The target was an acetyltransferase from Serratia marcescens. The site on it consisted mainly of short β-strands and their connecting loops, and the binder was a 69-residue miniprotein. All structures and binding outcomes described here came from a model, and none was measured.

Target sequence: MTEREKLLSGLEYNSRDEELIALYHRARALTKSLEALDSHQADEKNRLLGELFGSWGEASWIETPFWCDYGQHVRIGKNCFINVNAVFLDCNTITIGDNTLIGPQRANLHAESSAEGR

Starting binder sequence: MKLELESIFVDKDNNTAVLSYSYSDGDDGESETIIVAVSYDDDDDDDEVDDKTLKKARKKAEKYIEERR

This is the structural model for those sequences.
């Protein structure tokens, strides 16, 4: 059983294992690239998020900066909004379902979609 | 220290709960959202599992906050 398999199973694991260290550093490099993007580069941002996270659902948005230990153990569904300064401690798999709002109150991302027809 | 639970999501396929916490030190400044996943027992008693799970998750979040000092 690999150390990554132990980690994802909730068993004791060696955090200095080569595979885990490589995932950690890959996450650092990808998050650094994400922070370097211009605000208009949404397509490239979504591409990098798809490489970083285990899954990155359509129409989801995450504000930078954010932290993840590995990234590959984070699964985010469709149409989610994750506000700034999120910290994903993904030593166990973090699964976030569709249409989820995470973080401080929504800033005017969309004027609150009042009840239909208002 | 203000570490408040905001959301709980259950992944029944993996017997894990995902908990989202809001953390701030009481200033008007930025808050952080700390997201953890914890395993829970496959038990019919929701109350016992929920308390145990909450305590385990909060401990993970508090450890993160403590380590960044």
């Amino acid at each position: 059983m690999t150390e990554r398999e132990k980690l994802l199973s909730g068993l004791e694991y060696n955090s200095r294992d080569e595979e885990l260290i490589a995932l950690y550093h890959r996450a650092r490099a990808l998050t650094k690239s994400l922070e370097a993007l211009d605000s208009h580069q949404a397509d490239e941002k979504n591409r990098l998020l798809g490489e970083l996270f285990g899954s990155w659902g359509e129409a989801s948005w995450i504000e930078t900066p954010f932290w993840c230990d590995y990234g590959q153990h984070v699964r985010i569904g469709k149409n989610c909004f994750i506000n700034v300064n999120a910290v994903f401690l993904d030593c166990n798999t973090i699964t976030i379902g569709d249409n989820t709002l995470i973080g401080p109150q929504r800033a005017n991302l969309h004027a609150e979609s009042s009840a239909e027809g208002r | 220290m203000k570490l408040e639970l905001e959301s709980i999501f259950v992944d029944k396929d993996n017997n894990t709960a995902v908990l989202s916490y809001s953390y701030s030190d009481g200033d008007d400044g930025e808050s952080e959202t700390i997201i953890v996943a914890v395993s829970y027992d496959d038990d019919d008693d929701d109350d016992e599992v929920d308390d145990k799970t909450l305590k385990k998750a909060r401990k993970k979040a508090e450890k993160y906050i403590e380590e960044r000092r």

In the starting complex, the binder's third strand paired with the target through backbone hydrogen bonds from Thr33 and Ile35 to target Asn85, Val87 and Leu89. The Ile35 side chain lay against target Phe88, Ile94 and Ile102, while binder Ile34, Val36 and helical Tyr64 gathered around target Leu89. Each variant was made from the running best, initially this design, and compared with it.

With F9L+T16S+I34L+A37Y, predicted affinity fell. In the binder's third strand, Leu34 contacted target Val87 instead of Leu89, and the larger Tyr37 added target Thr93 to its neighbours Asn92 and Ile94. However, binder Ser39 lost its hydrogen bond to target Asn92, and Leu9 only grazed target Thr100, where phenylalanine had rested. These losses may have outweighed the added contact.

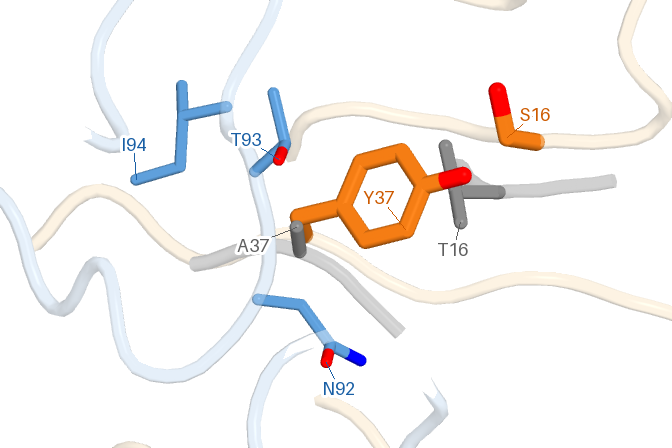
A37Y and T16S beside target Asn92, Thr93 and Ile94, with old side chains gray, new ones orange and target residues blue. The close-ups each come from a single predicted structure, whose polar contacts are dashed; a bond that most other predictions lack is treated as absent in the text.

E30D+E32L+I35A+A37L was predicted to be strongly deleterious, and the model could not place the binder reliably. Alanine at binder position 35 removed most of the side chain that had reached target Phe88, Ile94 and Ile102. Losing this hydrophobic anchor was a plausible cause, although the other mutations could have contributed.

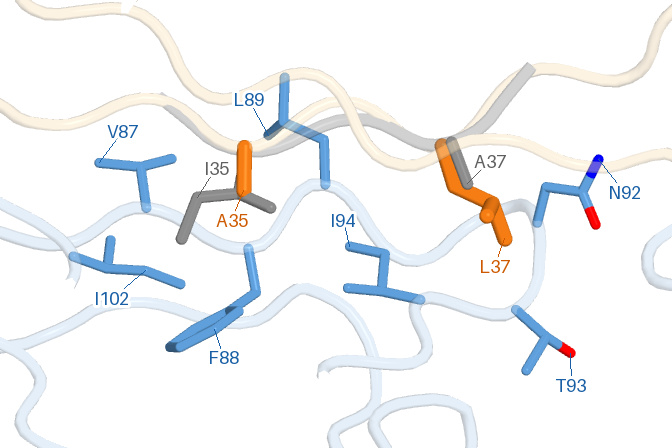
I35A and A37L laid onto the earlier pose, near target Phe88, Leu89, Asn92, Ile94 and Ile102.

V18E+S31E+D51E+Y64W came out far behind in the prediction. Binder Trp64 added target Trp67 to the Val87 and Leu89 contacts of tyrosine, and Glu18 hydrogen-bonded to the backbone of target Thr95. Against this, binder position 31 lost its backbone hydrogen bond to target Asn85, and contacts with target Thr100 and Gly103 disappeared. Placing a carboxylate against hydrophobic target Ile94, where binder Val18 had been, may also have been costly.

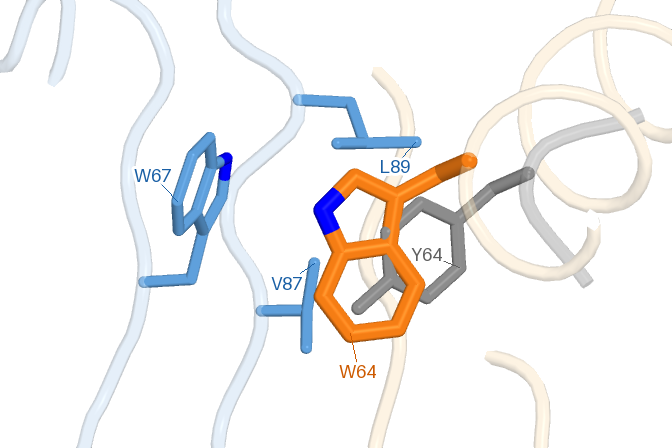
Y64W with target Trp67, Val87 and Leu89.

N14D+V18E+S20L+A37D was predicted to weaken binding. The binder adopted a different pose, in which Glu18 formed a salt bridge with target Arg106 and Asp37 hydrogen-bonded to the backbone of target Leu101. Both positions had previously offered nonpolar side chains to target Ile94, which suggested that this patch tolerated negative charge poorly.

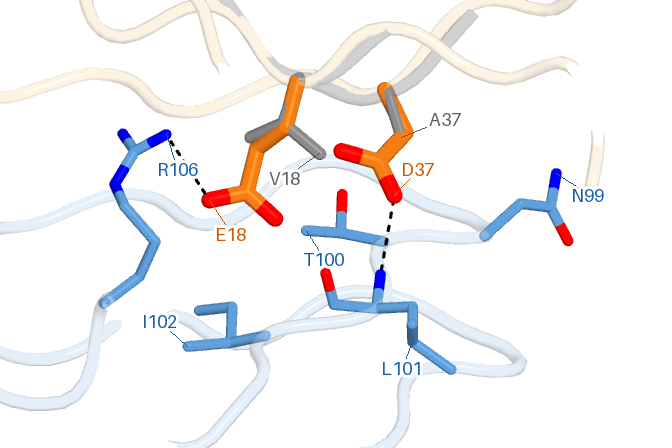
A37D and V18E, with the old binder laid onto the new pose, near target Thr100, Leu101 and Arg106.

For E32Y+S39A+Y64W, predicted affinity rose, and the variant became the running best. Binder Tyr32 rested against target Asn85, which glutamate had only brushed, and Trp64 again spanned target Trp67, Val87 and Leu89. Ala39 gave up the serine's hydrogen bond to target Asn92, but binder Asn14 and Thr16 gained contacts with target Thr93 and Asn92, respectively. The added aromatic surface probably helped, although Y64W had also appeared in a losing combination.

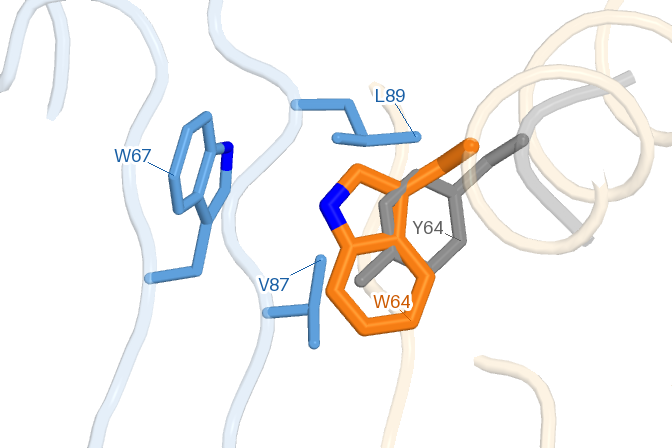
Y64W beside target Trp67, Val87 and Leu89.

F9R+E30M+S31E+R68H was predicted to be beneficial and was carried forward. Arg9, in the binder's first strand, hydrogen-bonded to the backbone of target Thr95, and His68 preserved the helix's contact with target Trp67. Binder Met30 gave up a hydrogen bond to target Asn85, whereas Glu31 kept its backbone bond to that residue. The earlier loss of this bond was therefore not an inevitable effect of S31E.

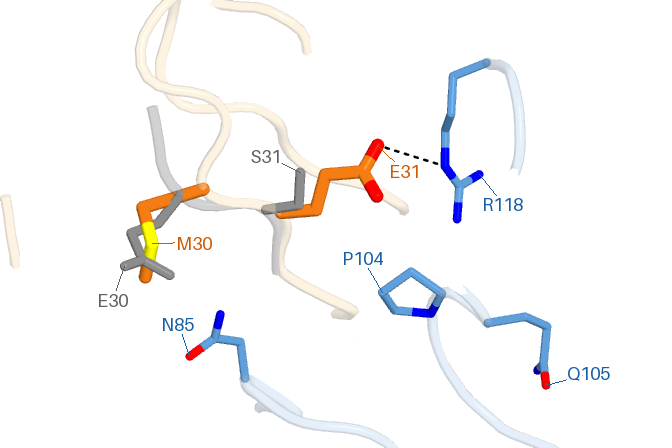
S31E and E30M near target Asn85, Pro104, Gln105 and Arg118.

I35V+K60N+H68W was less likely to bind, by the model. The pose changed: binder Val35 paired with the backbone of target Leu101 and Gly103 instead of Val87 and Leu89, and Trp68 lay against target Phe81 and Leu101 instead of Trp67. Valine suits a strand but is one carbon smaller than isoleucine, and it may have filled the original hydrophobic site too poorly to hold the binder there.

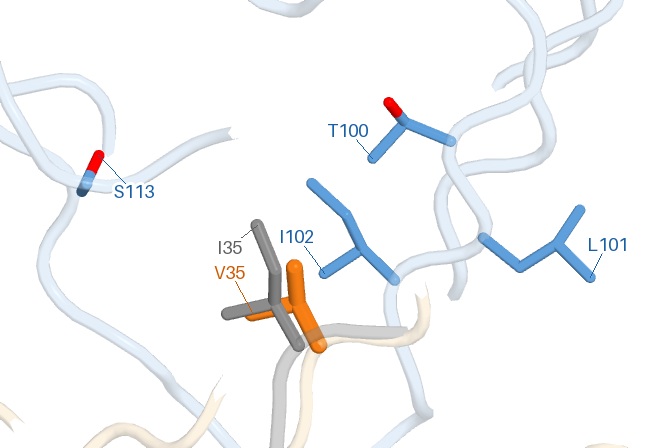
I35V, with the old binder laid onto the new pose, near target Thr100, Leu101 and Ile102.

E6V+V18A+E31R+A39L was predicted to be roughly neutral and was not retained. Binder Leu39 made fuller contact with target Ser9, Gly10 and Asn92, while Ala18 largely withdrew from target Ile94 and Arg9 lost its hydrogen bond, so gains and losses may have cancelled. Despite the charge reversal, binder Arg31 still bonded to target Asn85, as befits an interaction made through the backbone.

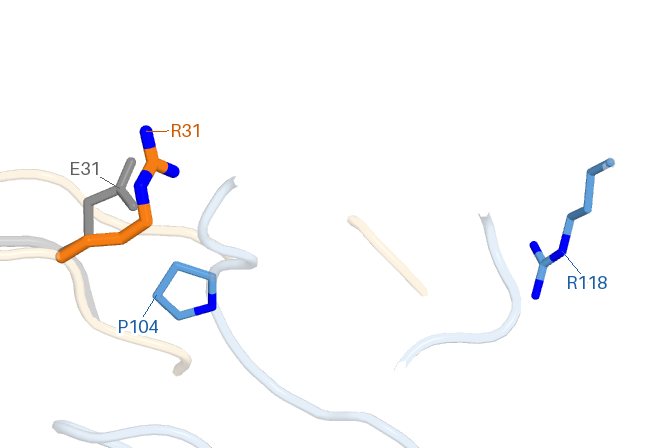
E31R with target Pro104 and Arg118.

Predicted affinity fell sharply with E31D+I34L+V36D. The binder moved to another pose, leaving Asp31 without the bond to target Asn85 and bringing Leu34 against target Leu101. Binder Ile34 and Val36 had both covered target Leu89. Leucine and especially aspartate favour strands less than these β-branched residues do, and a charge beside Leu89 would probably have been hard to bury.

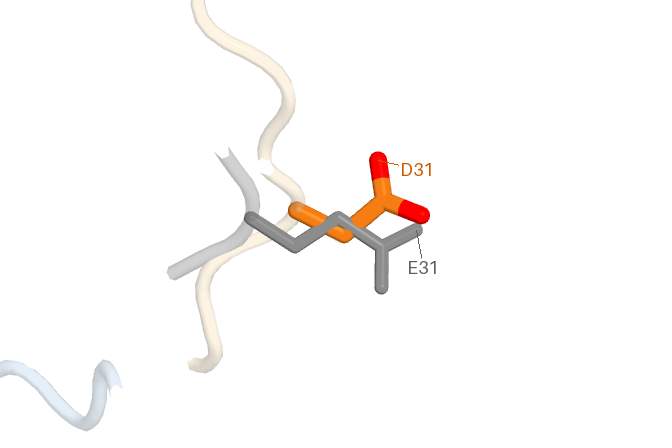
E31D, with the old binder laid onto the new pose and no target residue close enough to be drawn.

E6D+N14R+I34Y+A37S was predicted to weaken binding greatly, and no dependable pose emerged. Tyrosine might have crowded the space that binder Ile34 occupied against target Val87 and Leu89, and serine brought a hydroxyl to where Ala37 had met target Asn92 and Ile94. Binder Asn14, which had contacted target Thr93, was also replaced, so the cause could not be assigned.

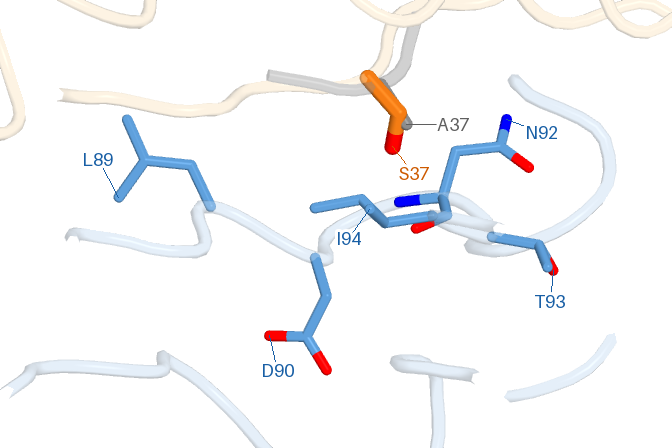
A37S laid onto the earlier pose, near target Asn92, Thr93 and Ile94.

E6D+V38I+H68L also came out far behind in the prediction, with the binder's placement uncertain. Binder His68 had rested against target Trp67, and leucine could not reproduce a contact between rings. Binder Val38 had only skimmed target Asn92 and Glu6 had no stable partner, so the contacts hardly explained so large a loss.

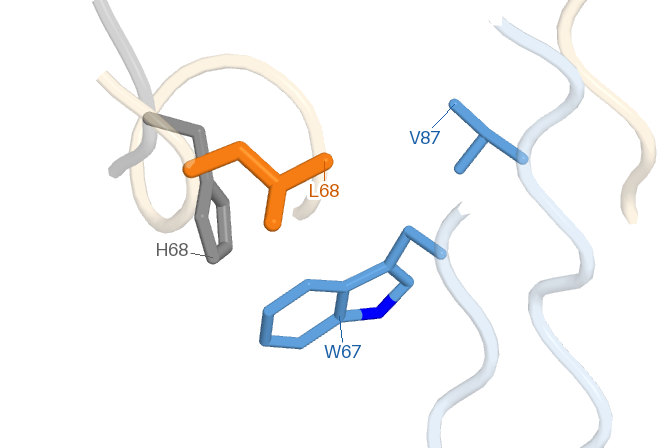
H68L laid onto the earlier pose, beside target Trp67 and Val87.

T16V+L54R+R69Q was predicted to strengthen binding and became the running best. In the binder's second strand, Val16 kept the contact that the similarly shaped threonine had made with target Asn92. Binder positions 54 and 69 made no lasting contact before or after mutation, and the interface offered no clear explanation for the gain.

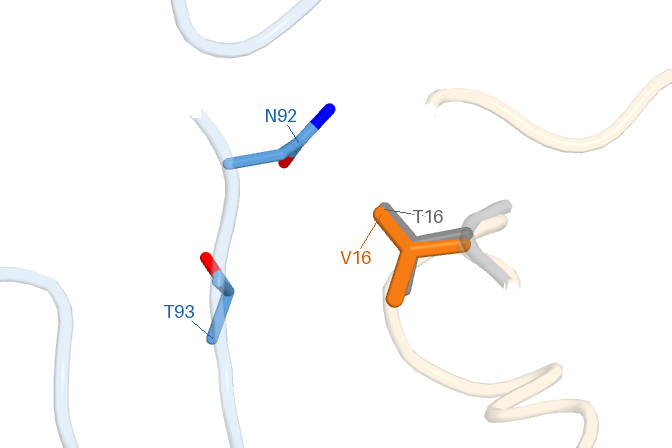
T16V beside target Asn92 and Thr93.

Y32F+A39G+A61K was much less likely to bind, by the model. The pose shifted, binder Phe32 only brushed target Asn85, and Gly39 lost touch with the target. Lys61 replaced a helical alanine that had sat just beside target Leu89, and binder Trp64 lost its contact with that leucine, perhaps because the long, charged side chain disturbed the region. Binder Arg9 also lost its hydrogen bond, and a new salt bridge between binder Lys60 and target Asp69 did not compensate.

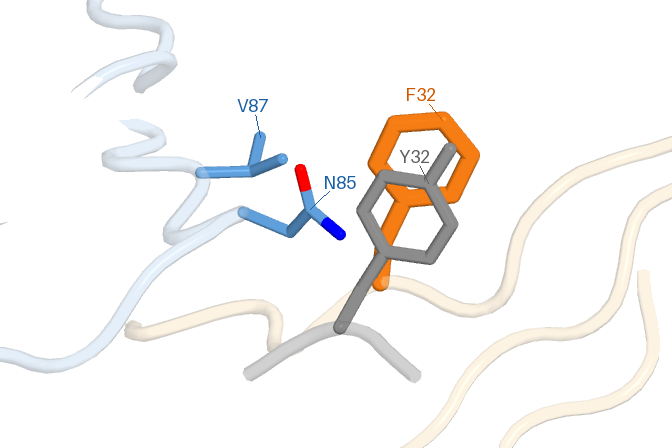
Y32F with target Asn85 and Val87.

I34Q+V36M+A39V+A61Q was predicted to be highly deleterious, leaving the model unable to settle on a pose. Binder positions 34, 36 and 61 had all faced target Leu89. Exchanging their compact nonpolar side chains for polar or flexible ones probably disrupted that cluster, although Val39 also added bulk near target Gly10 and Asn92.

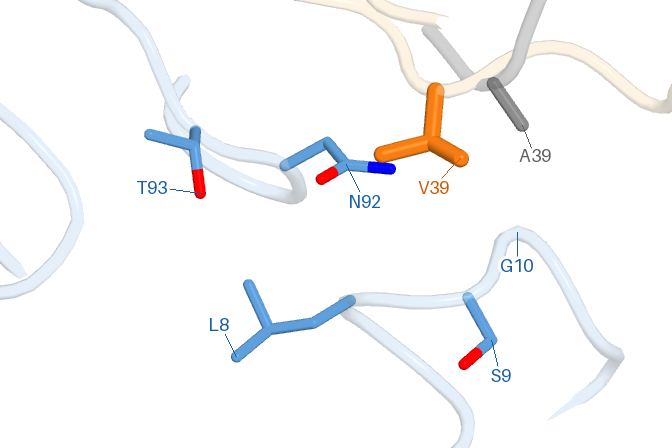
A39V laid onto the earlier pose, near target Ser9, Gly10 and Asn92.

With R9L+I34Y+A61N, predicted affinity dropped steeply, and again no reliable complex was obtained. Binder Leu9 lacked arginine's side-chain donors for the target Thr95 backbone, and Asn61 introduced a polar group near target Leu89. Like every other variant that replaced binder Ile34, this one lost, which suggested a preference for isoleucine against target Val87 and Leu89.

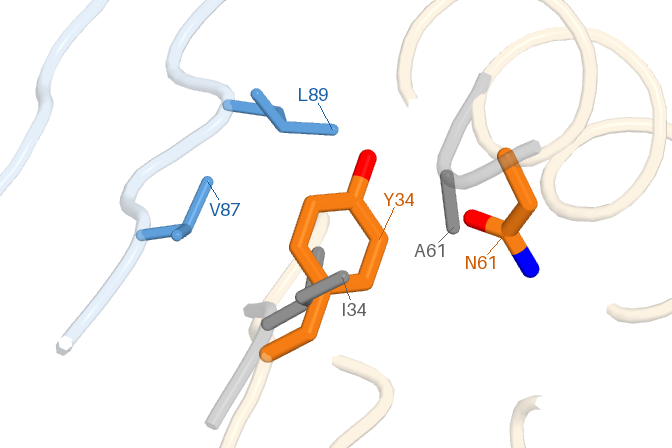
I34Y and A61N laid onto the earlier pose, beside target Val87 and Leu89.

V18Q+Y40F+D42P+A61V came out ahead in the prediction and was retained. Binder Gln18 lay against target Ile94, which valine had by then only grazed, and hydrogen-bonded to the backbone of target Thr95. Glutamate had once made the same contacts in a losing variant, so the uncharged amide may have suited the site better. Binder Val61 stayed in light contact with target Leu89, loop residues Phe40 and Pro42 had no steady target partner, and Asn14 lost its contact with target Thr93.

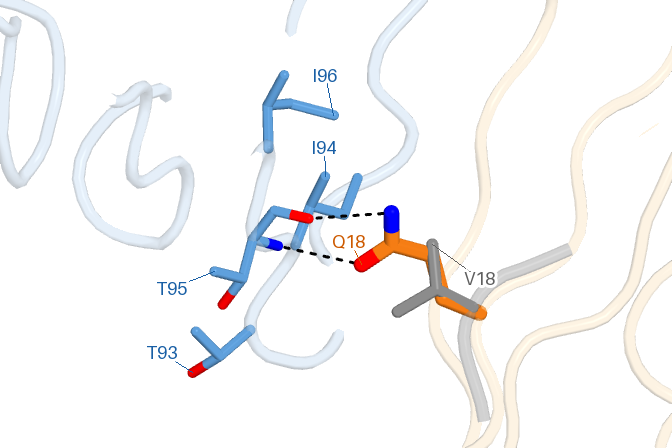
V18Q with target Thr93, Ile94, Thr95 and Ile96.

This variant was the best overall, with a confidently modelled interface and predicted binding far stronger than that of the starting design. It combined E32Y+S39A+Y64W, F9R+E30M+S31E+R68H, T16V+L54R+R69Q and V18Q+Y40F+D42P+A61V.

Final binder sequence: MKLELESIRVDKDNNVAQLSYSYSDGDDGMEYTIIVAVAFDPDDDDDEVDDKTRKKARKKVEKWIEEHQ

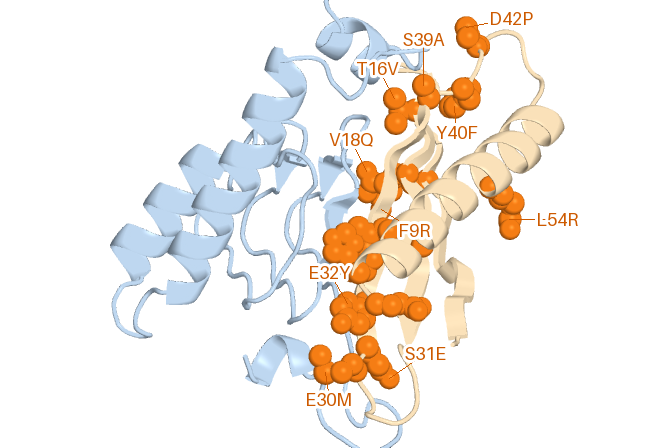
The final complex, with the target pale blue, the binder pale orange and side chains that differ from the start shown as orange spheres.

Taken together, the predictions favoured a binder strand paired through Thr33 and Ile35 with the backbone of target Asn85, Val87 and Leu89. Its unchanged core comprised Ile35 against target Phe88, Ile94 and Ile102, the β-branched Ile34 and Val36 over target Leu89, and a small Ala37 beside target Asn92. Around this core, the favoured binder had Tyr32 against target Asn85, Val16 against Asn92, and an uncharged Gln18 reaching Ile94 and the Thr95 backbone. Its helix presented Trp64 and His68 to target Trp67, Lys60 to target Cys91, and a small nonpolar residue at position 61 near Leu89.

The predictions disfavoured shrinking binder Ile35, replacing Ile34, Val36, Ala37 or His68, and placing acidic groups against target Ile94 or polar ones beside target Leu89. New salt bridges did not make up for a displaced pose. Because no mutation was tested alone, these preferences remained inferences from combinations.